# Changing a minibinder's interface with a DUF371 protein

The target is a DUF371 domain-containing protein from the Asgard group.

Target sequence: MSMIRVIFSARGHENILSTHKSTMELTKEDYLTTAGTCIVGVRCSIALNDLSEEVLYIATKRATVIELEMRSGNIKEIVIGHGSPGLTYKDSVSMVARTSGYECDRTLMVGADKAAADLSRKFIDRIARSDVEIDCELRFLTGS

Starting minibinder: NFVEDMTEEDLEFLLRSIRRHPGIWRELMAGFAEDGQSADEALAQFRQEIQERLQQVRQQRQQQ

Predicted structure:
Amino acid sequence: MSMIRVIFSARGHENILSTHKSTMELTKEDYLTTAGTCIVGVRCSIALNDLSEEVLYIATKRATVIELEMRSGNIKEIVIGHGSPGLTYKDSVSMVARTSGYECDRTLMVGADKAAADLSRKFIDRIARSDVEIDCELRFLTGS
Amino acid sequence: NFVEDMTEEDLEFLLRSIRRHPGIWRELMAGFAEDGQSADEALAQFRQEIQERLQQVRQQRQQQ
Repeated sequence: MSMIRVIFSARGHENILSTHKSTMELTKEDYLTTAGTCIVGVRCSIALNDLSEEVLYIATKRATVIELEMRSGNIKEIVIGHGSPGLTYKDSVSMVARTSGYECDRTLMVGADKAAADLSRKFIDRIARSDVEIDCELRFLTGS
Repeated sequence: NFVEDMTEEDLEFLLRSIRRHPGIWRELMAGFAEDGQSADEALAQFRQEIQERLQQVRQQRQQQ
């Protein structure tokens, strides 16, 4: 077994609602309207295409455990899903965790145990403010 | 073994992910099961190793 970690950052935004029932998203974009109900962080320092070829290789294995941790101050949230053979990590703007098995260029993980609506309101109330810091970490655990 | 050099935070991640995503962990552990060992048995053994190591790391921290 081996583990890869990716440390990165995002920012809060006053329009974060975090109400989408099947996805959650981090984006490099600096704008957000209340229509973007899956978005829980803006001005993300990375997108999927910034992740290494090694990370992509292990992410295409179904049994790879993928964890996203988001922390602001003393409050944290954690989303856990897994890899899938159809992941591409081609998107240059966003990373999307999906509770389903749906795969597209924006998909970070499938089978996620939380969507945007499942994140604690204590965490969302903390980050639904302009320019609040969100310290982020991805963890990839594979069998090889 | 694999858990021997892990931090307290890493060991907590392993246990958290086993608890919250057990189906994927069984699939992962199937590749490590020995002849005659089930994936569930391999996972149970590994979880026990993690717990024992976490207890050791926590005891060392309390003594400092």

All structures here are computed, and every verdict on binding is a prediction from the modeled interface rather than a measurement.

## 1. What happens when the binder changes from L to D at position 28?

The variant is predicted to bind far worse than the start, which remains the working design. Binder L28, in helix 2, rests against target A63, while the aspartate variant has no reliable placement. A charge is probably costly at this nonpolar contact.

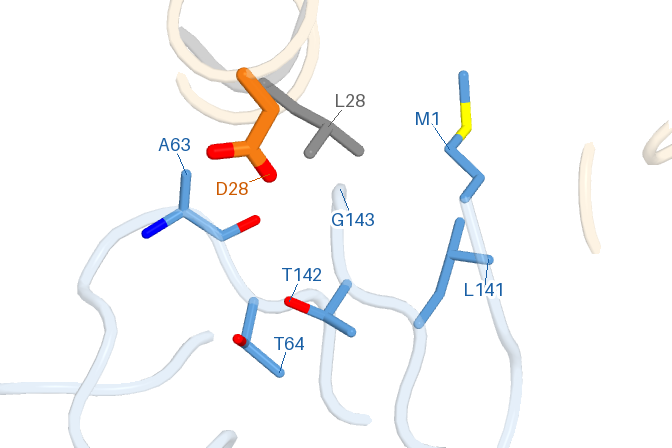
L (gray) to D (orange) at position 28, overlaid on the earlier pose, with target M1, A63 and L141 in blue. In every panel, a dashed line is a polar contact in that particular model; the text counts only contacts that most of the models share.

## 2. How does R to Y at position 16 fare?

Predicted binding is much worse. In helix 1, binder R16 forms a salt bridge with target E67, despite the positive K76 and R139 nearby. Tyrosine touches target I78 and I80 but gives up the bridge, suggesting that the charge pair outweighs the extra nonpolar contact.

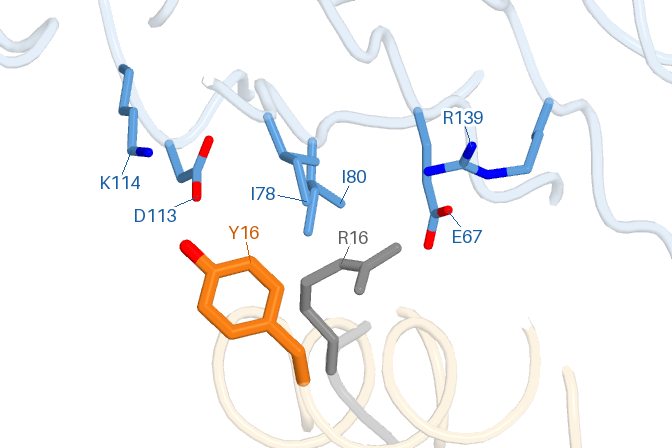
R to Y at position 16, near target E67, I78 and I80.

## 3. What about T to W at position 7 with R to Y at position 20?

This pair is predicted to bind far worse. The binder's loop residue T7 only grazes target R5, whereas its helix 1 residue R20 pairs with target D113 and hydrogen-bonds to the I78 backbone. Losing arginine is the likelier cause, but the variant's position is uncertain and neither change is tested alone.

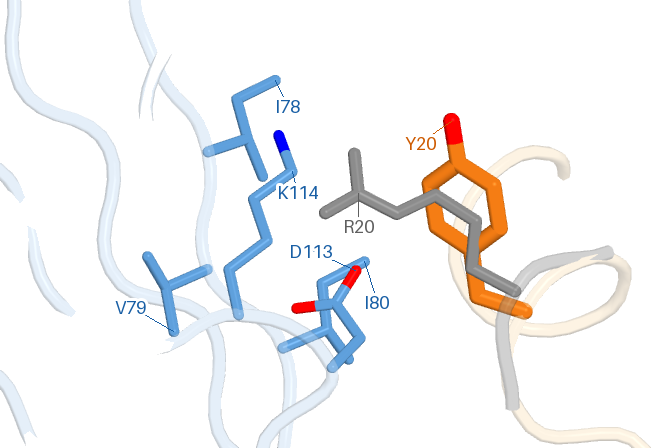
R to Y at position 20, near target I78, I80 and D113.

## 4. What does F to L at position 13 do?

It makes predicted binding much worse. From helix 1, binder F13 reaches target M3, V65, E67, R139 and L141. No dependable complex emerges with leucine, which is also hydrophobic but may be too small to cover this patch of strands.

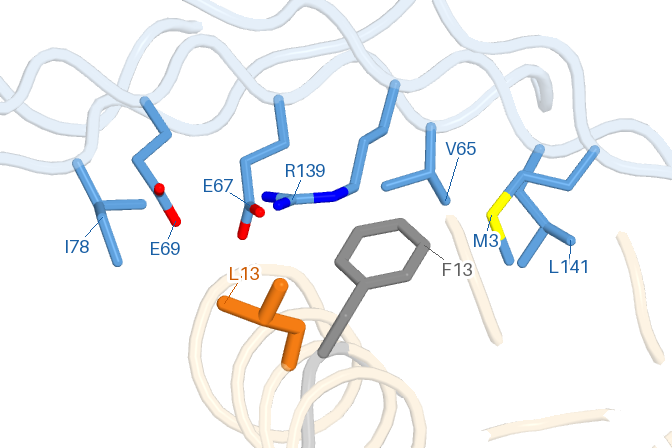
F to L at position 13, overlaid on the earlier pose, near target M3, V65 and L141.

## 5. What follows from S to W at position 17?

The variant is predicted to bind far worse. The binder's small S17 sits where helix 1 meets target I80. Tryptophan plausibly lacks room there, although the variant cannot be placed well enough to confirm a clash.

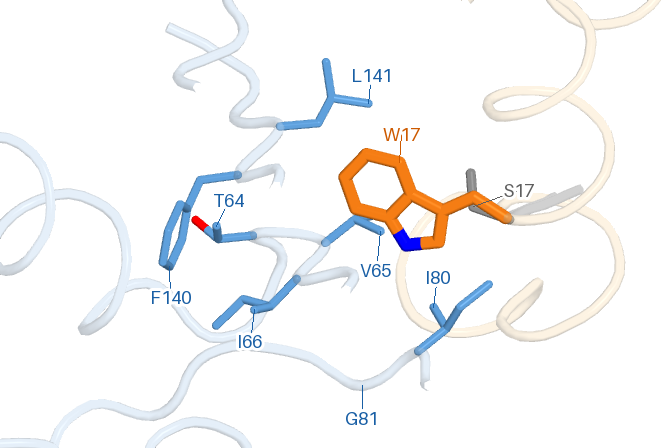
S to W at position 17, overlaid on the earlier pose, near target V65 and I80.

## 6. How do D to V at position 10 and F to E at position 32 combine?

Together they give much worse predicted binding. The changes remove a salt bridge from binder D10, in helix 1, to target R5, and a helix 2 ring that lies against target M1 and G143. With no trustworthy model of the complex, this variant alone cannot show which matters.

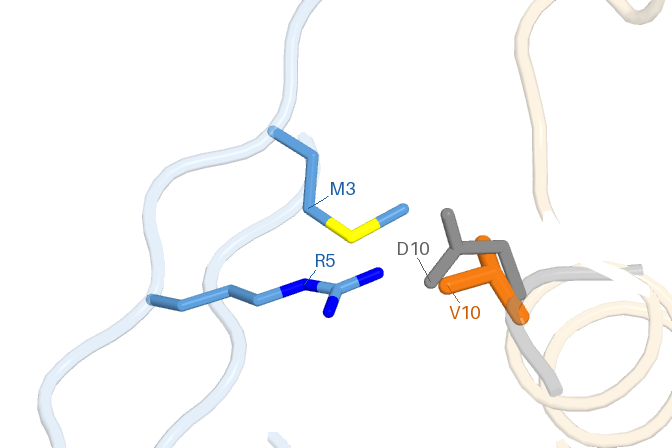
D to V at position 10, overlaid on the earlier pose, near target M3 and R5.

## 7. What is the effect of F to Y at position 2?

The tyrosine variant is predicted to bind far worse. F2, in the binder's opening loop, nestles against target M1 and L141. Tyrosine adds only a hydroxyl, yet the binder's placement becomes uncertain, perhaps because this nonpolar spot cannot accommodate that group.

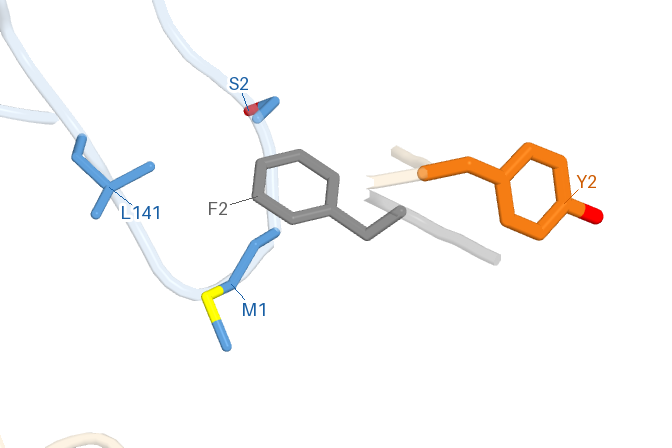
F to Y at position 2, overlaid on the earlier pose, near target M1, S2 and L141.

## 8. And F to M at position 2?

Predicted binding is again far worse, with no reliable arrangement of the two proteins. Methionine is nonpolar, like target M1 and L141, but flexible. Taken with the tyrosine result, this suggests a preference for a flat, wholly nonpolar ring.

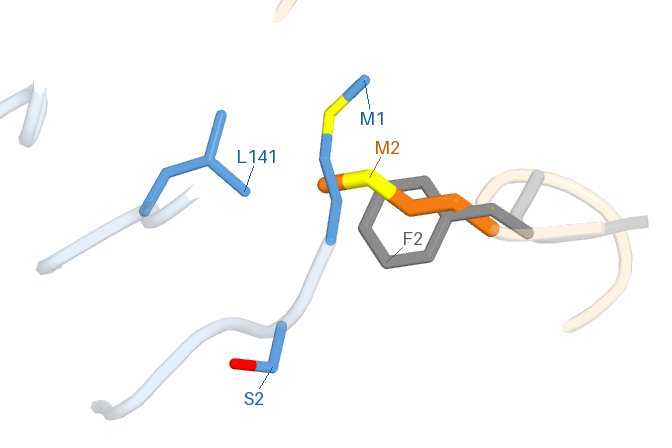
F to M at position 2, overlaid on the earlier pose, near target M1, S2 and L141.

## 9. What does F to E at position 32 do alone?

This variant is predicted to bind far better and becomes the working design. Binder E32 keeps the contact with target M1 and adds a hydrogen bond to the backbone of S144, at the target's chain end, where a polar partner seems to fit better than a ring. Binder M6 also gains target M3, and binder L28 gains target M1 and G143.

Variant 6 differs from this one only by valine at position 10, so its setback points to that change.

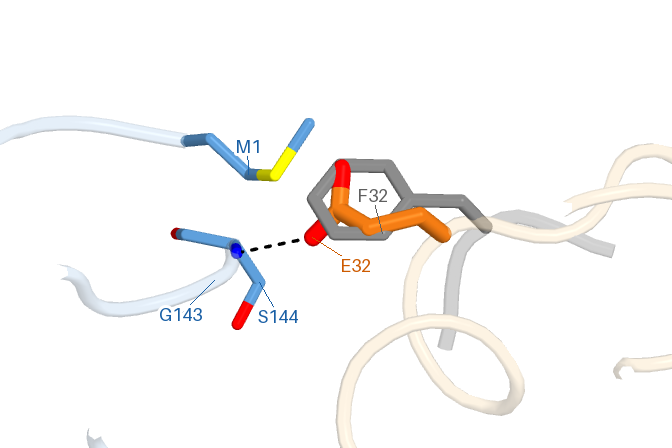
F to E at position 32, near target M1, G143 and S144.

## 10. What about L to Y at position 14 with L to H at position 28?

The pair is predicted to bind much worse than the new working design. Binder L14, in helix 1, touches target L141, and binder L28 now meets target M1 and G143. More polar rings may disrupt either contact, but the complex is too uncertain to say which.

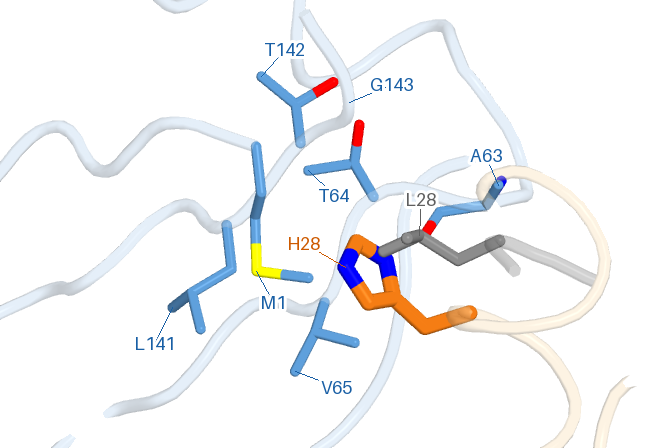
L to H at position 28, near target M1, L141 and G143.

## 11. How does H to F at position 21 fare?

It is predicted to bind far worse. From the loop after helix 1, binder H21 hydrogen-bonds to the target backbone at I80 and G111. Phenylalanine lies against target V65, I80, G81 and H82, but its ring cannot make those bonds. Broader contact apparently does not compensate.

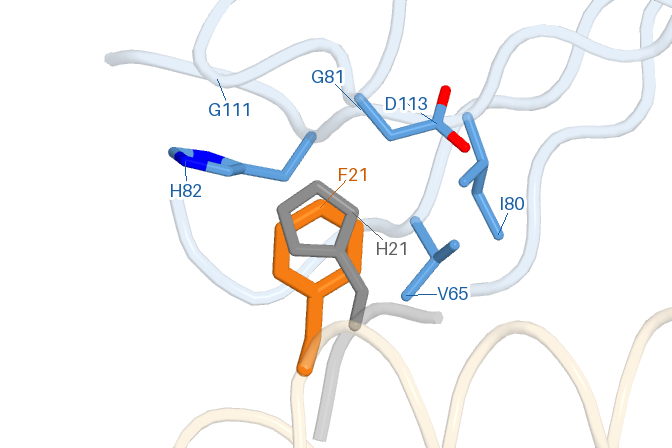
H to F at position 21, near target I80, H82 and G111.

## 12. What follows from F to Y at position 2 with M to R at position 29?

Predicted binding is far worse, and no clear docking emerges. Binder F2 and the helix 2 residue M29 both touch target M1. Tyrosine was already harmful alone in variant 7 and could explain this result, leaving arginine's effect unknown.

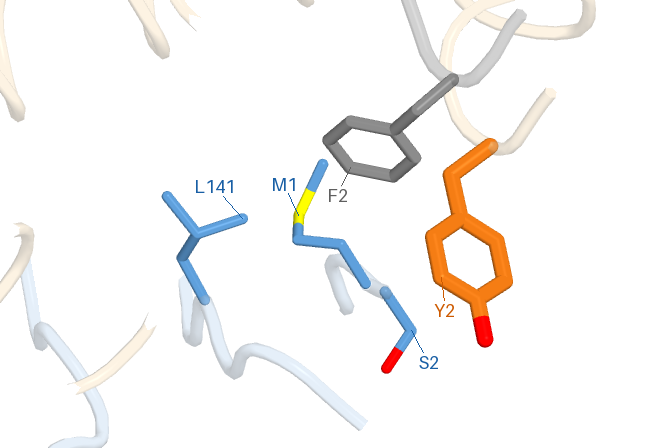
F to Y at position 2, near target M1, S2 and L141.

## 13. How do E to H at position 27 and E to N at position 32 combine?

The variant is predicted to bind much worse. The binder's helix 2 loses both E27, which pairs with target R62, and E32, which bonds to target S144. Either loss could matter, and there is no dependable structure to separate them.

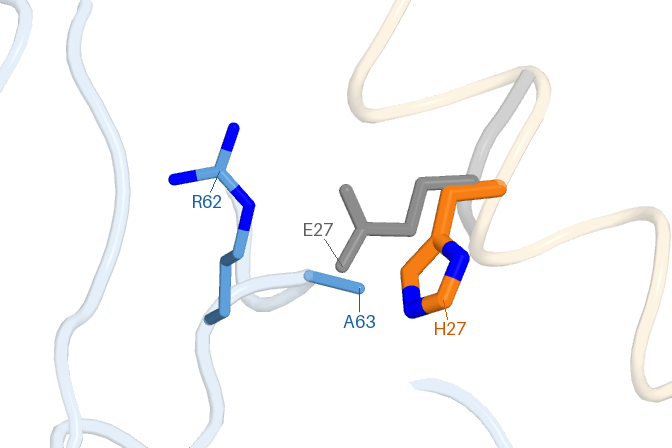
E to H at position 27, overlaid on the earlier pose, near target R62 and A63.

## 14. What happens with E to D at position 9 and F to L at position 13?

These helix 1 changes make predicted binding far worse. Binder E9 only brushes target R5, and aspartate finds no lasting partner. Of the broad target patch under binder F13, leucine retains just R139. Along with variant 4, this suggests that the missing ring is the main problem.

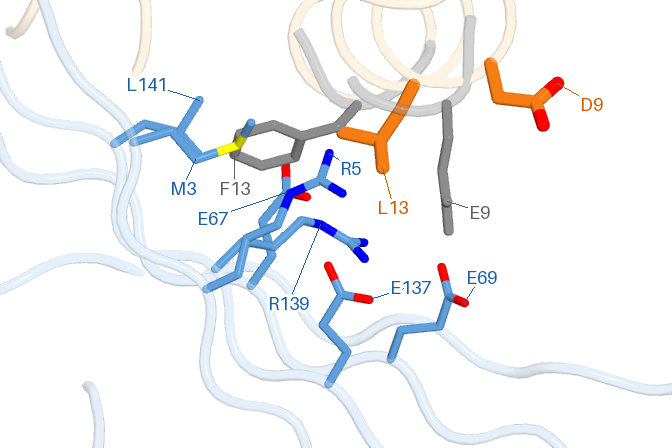
E to D at position 9 and F to L at position 13, near target R5, E67 and R139.

## 15. What about L to F at position 14 with E to H at position 32?

This combination is predicted to bind far worse. Binder F14 keeps target L141 and adds M3, while binder H32 stays against target M1 but loses the hydrogen bond to S144. That loss would fit variant 9, though the larger residue at position 14 may also contribute.

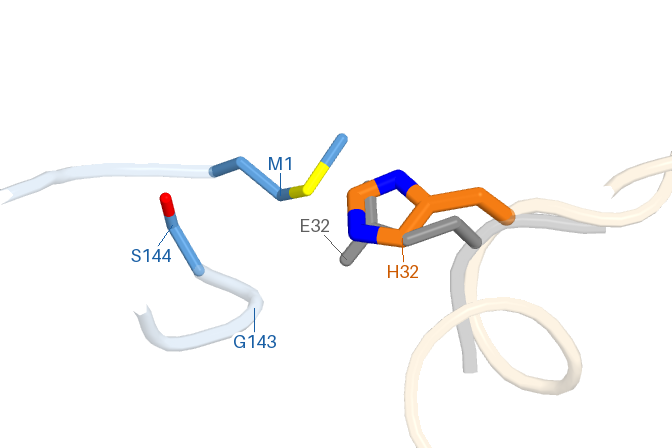
E to H at position 32, near target M1, G143 and S144.

## 16. What do S to A at position 17 and L to I at position 28 do?

Predicted binding is much worse, and the binder cannot be placed reliably. In the working design, S17 meets target I80, and binder L28 meets target M1 and G143. These contacts do not explain so large a penalty for such mild changes.

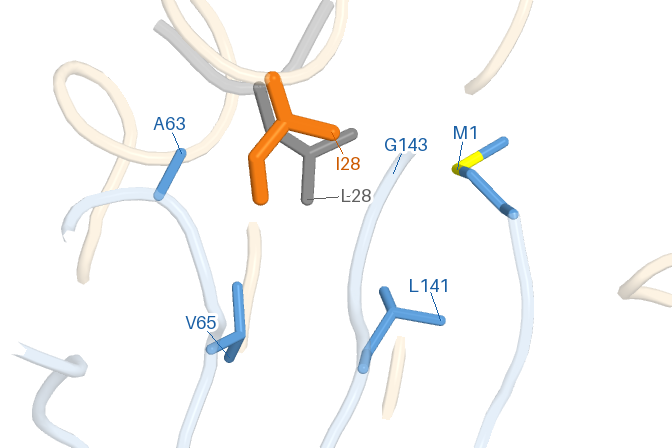
L to I at position 28, overlaid on the earlier pose, near target M1 and G143.

## 17. How do M to L at position 6 and W to M at position 25 fare?

The variant is predicted to bind better, and both changes are kept. Each new residue keeps its predecessor's partners: binder L6, in the opening loop, touches target M3, and binder M25, in helix 2, touches target V65 and L141.

Binder F13, L14 and S17 gain target F140, M3 and V65, respectively, while binder R16 and S17 lose target I80. Helix 1 may be settling more favorably, but neither change can be credited alone.

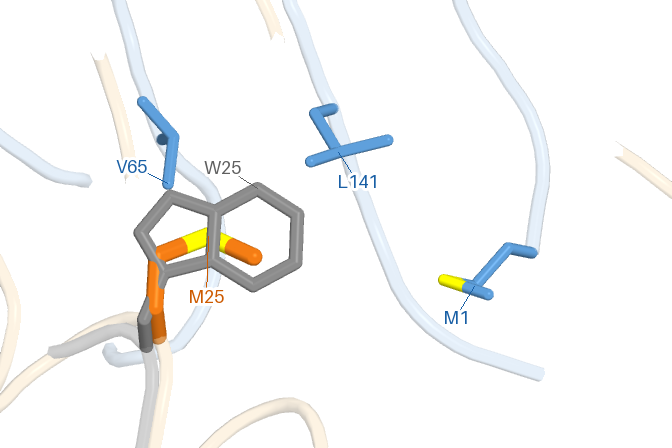
W to M at position 25, near target M1, V65 and L141.

## What does this target want from a binder?

Variant 17 is the best design overall and is predicted to bind far better than the start. It carries M to L at position 6, W to M at position 25 and F to E at position 32.

Final sequence: NFVEDLTEEDLEFLLRSIRRHPGIMRELMAGEAEDGQSADEALAQFRQEIQERLQQVRQQRQQQ

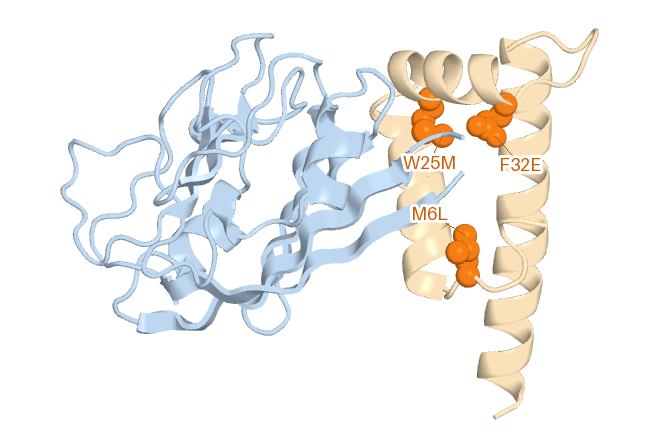
The final complex, with the target pale blue, the binder pale orange and side chains that differ from the start as orange spheres.

The predictions favor a hydrophobic binder face over target M1, M3, V65 and L141. Phenylalanine is preferred at binder positions 2 and 13. The best design surrounds these with leucine at 6, 14 and 28 and methionine at 25 and 29, though most of those positions are tested only in pairs.

Around that face, they favor polar side chains with specific partners: binder D10 with target R5, binder R16 with target E67, binder H21 with the target backbone at G111, and binder E32 with target S144. The salt bridges from binder R20 and E27 to target D113 and R62 also look worth keeping, on less direct evidence.

On the binder, the predictions disfavor a bulky residue at 17, a negative charge at 28, a smaller side chain at 13, and tyrosine or methionine at 2. They also weigh against trading a salt bridge or backbone hydrogen bond for more nonpolar contact.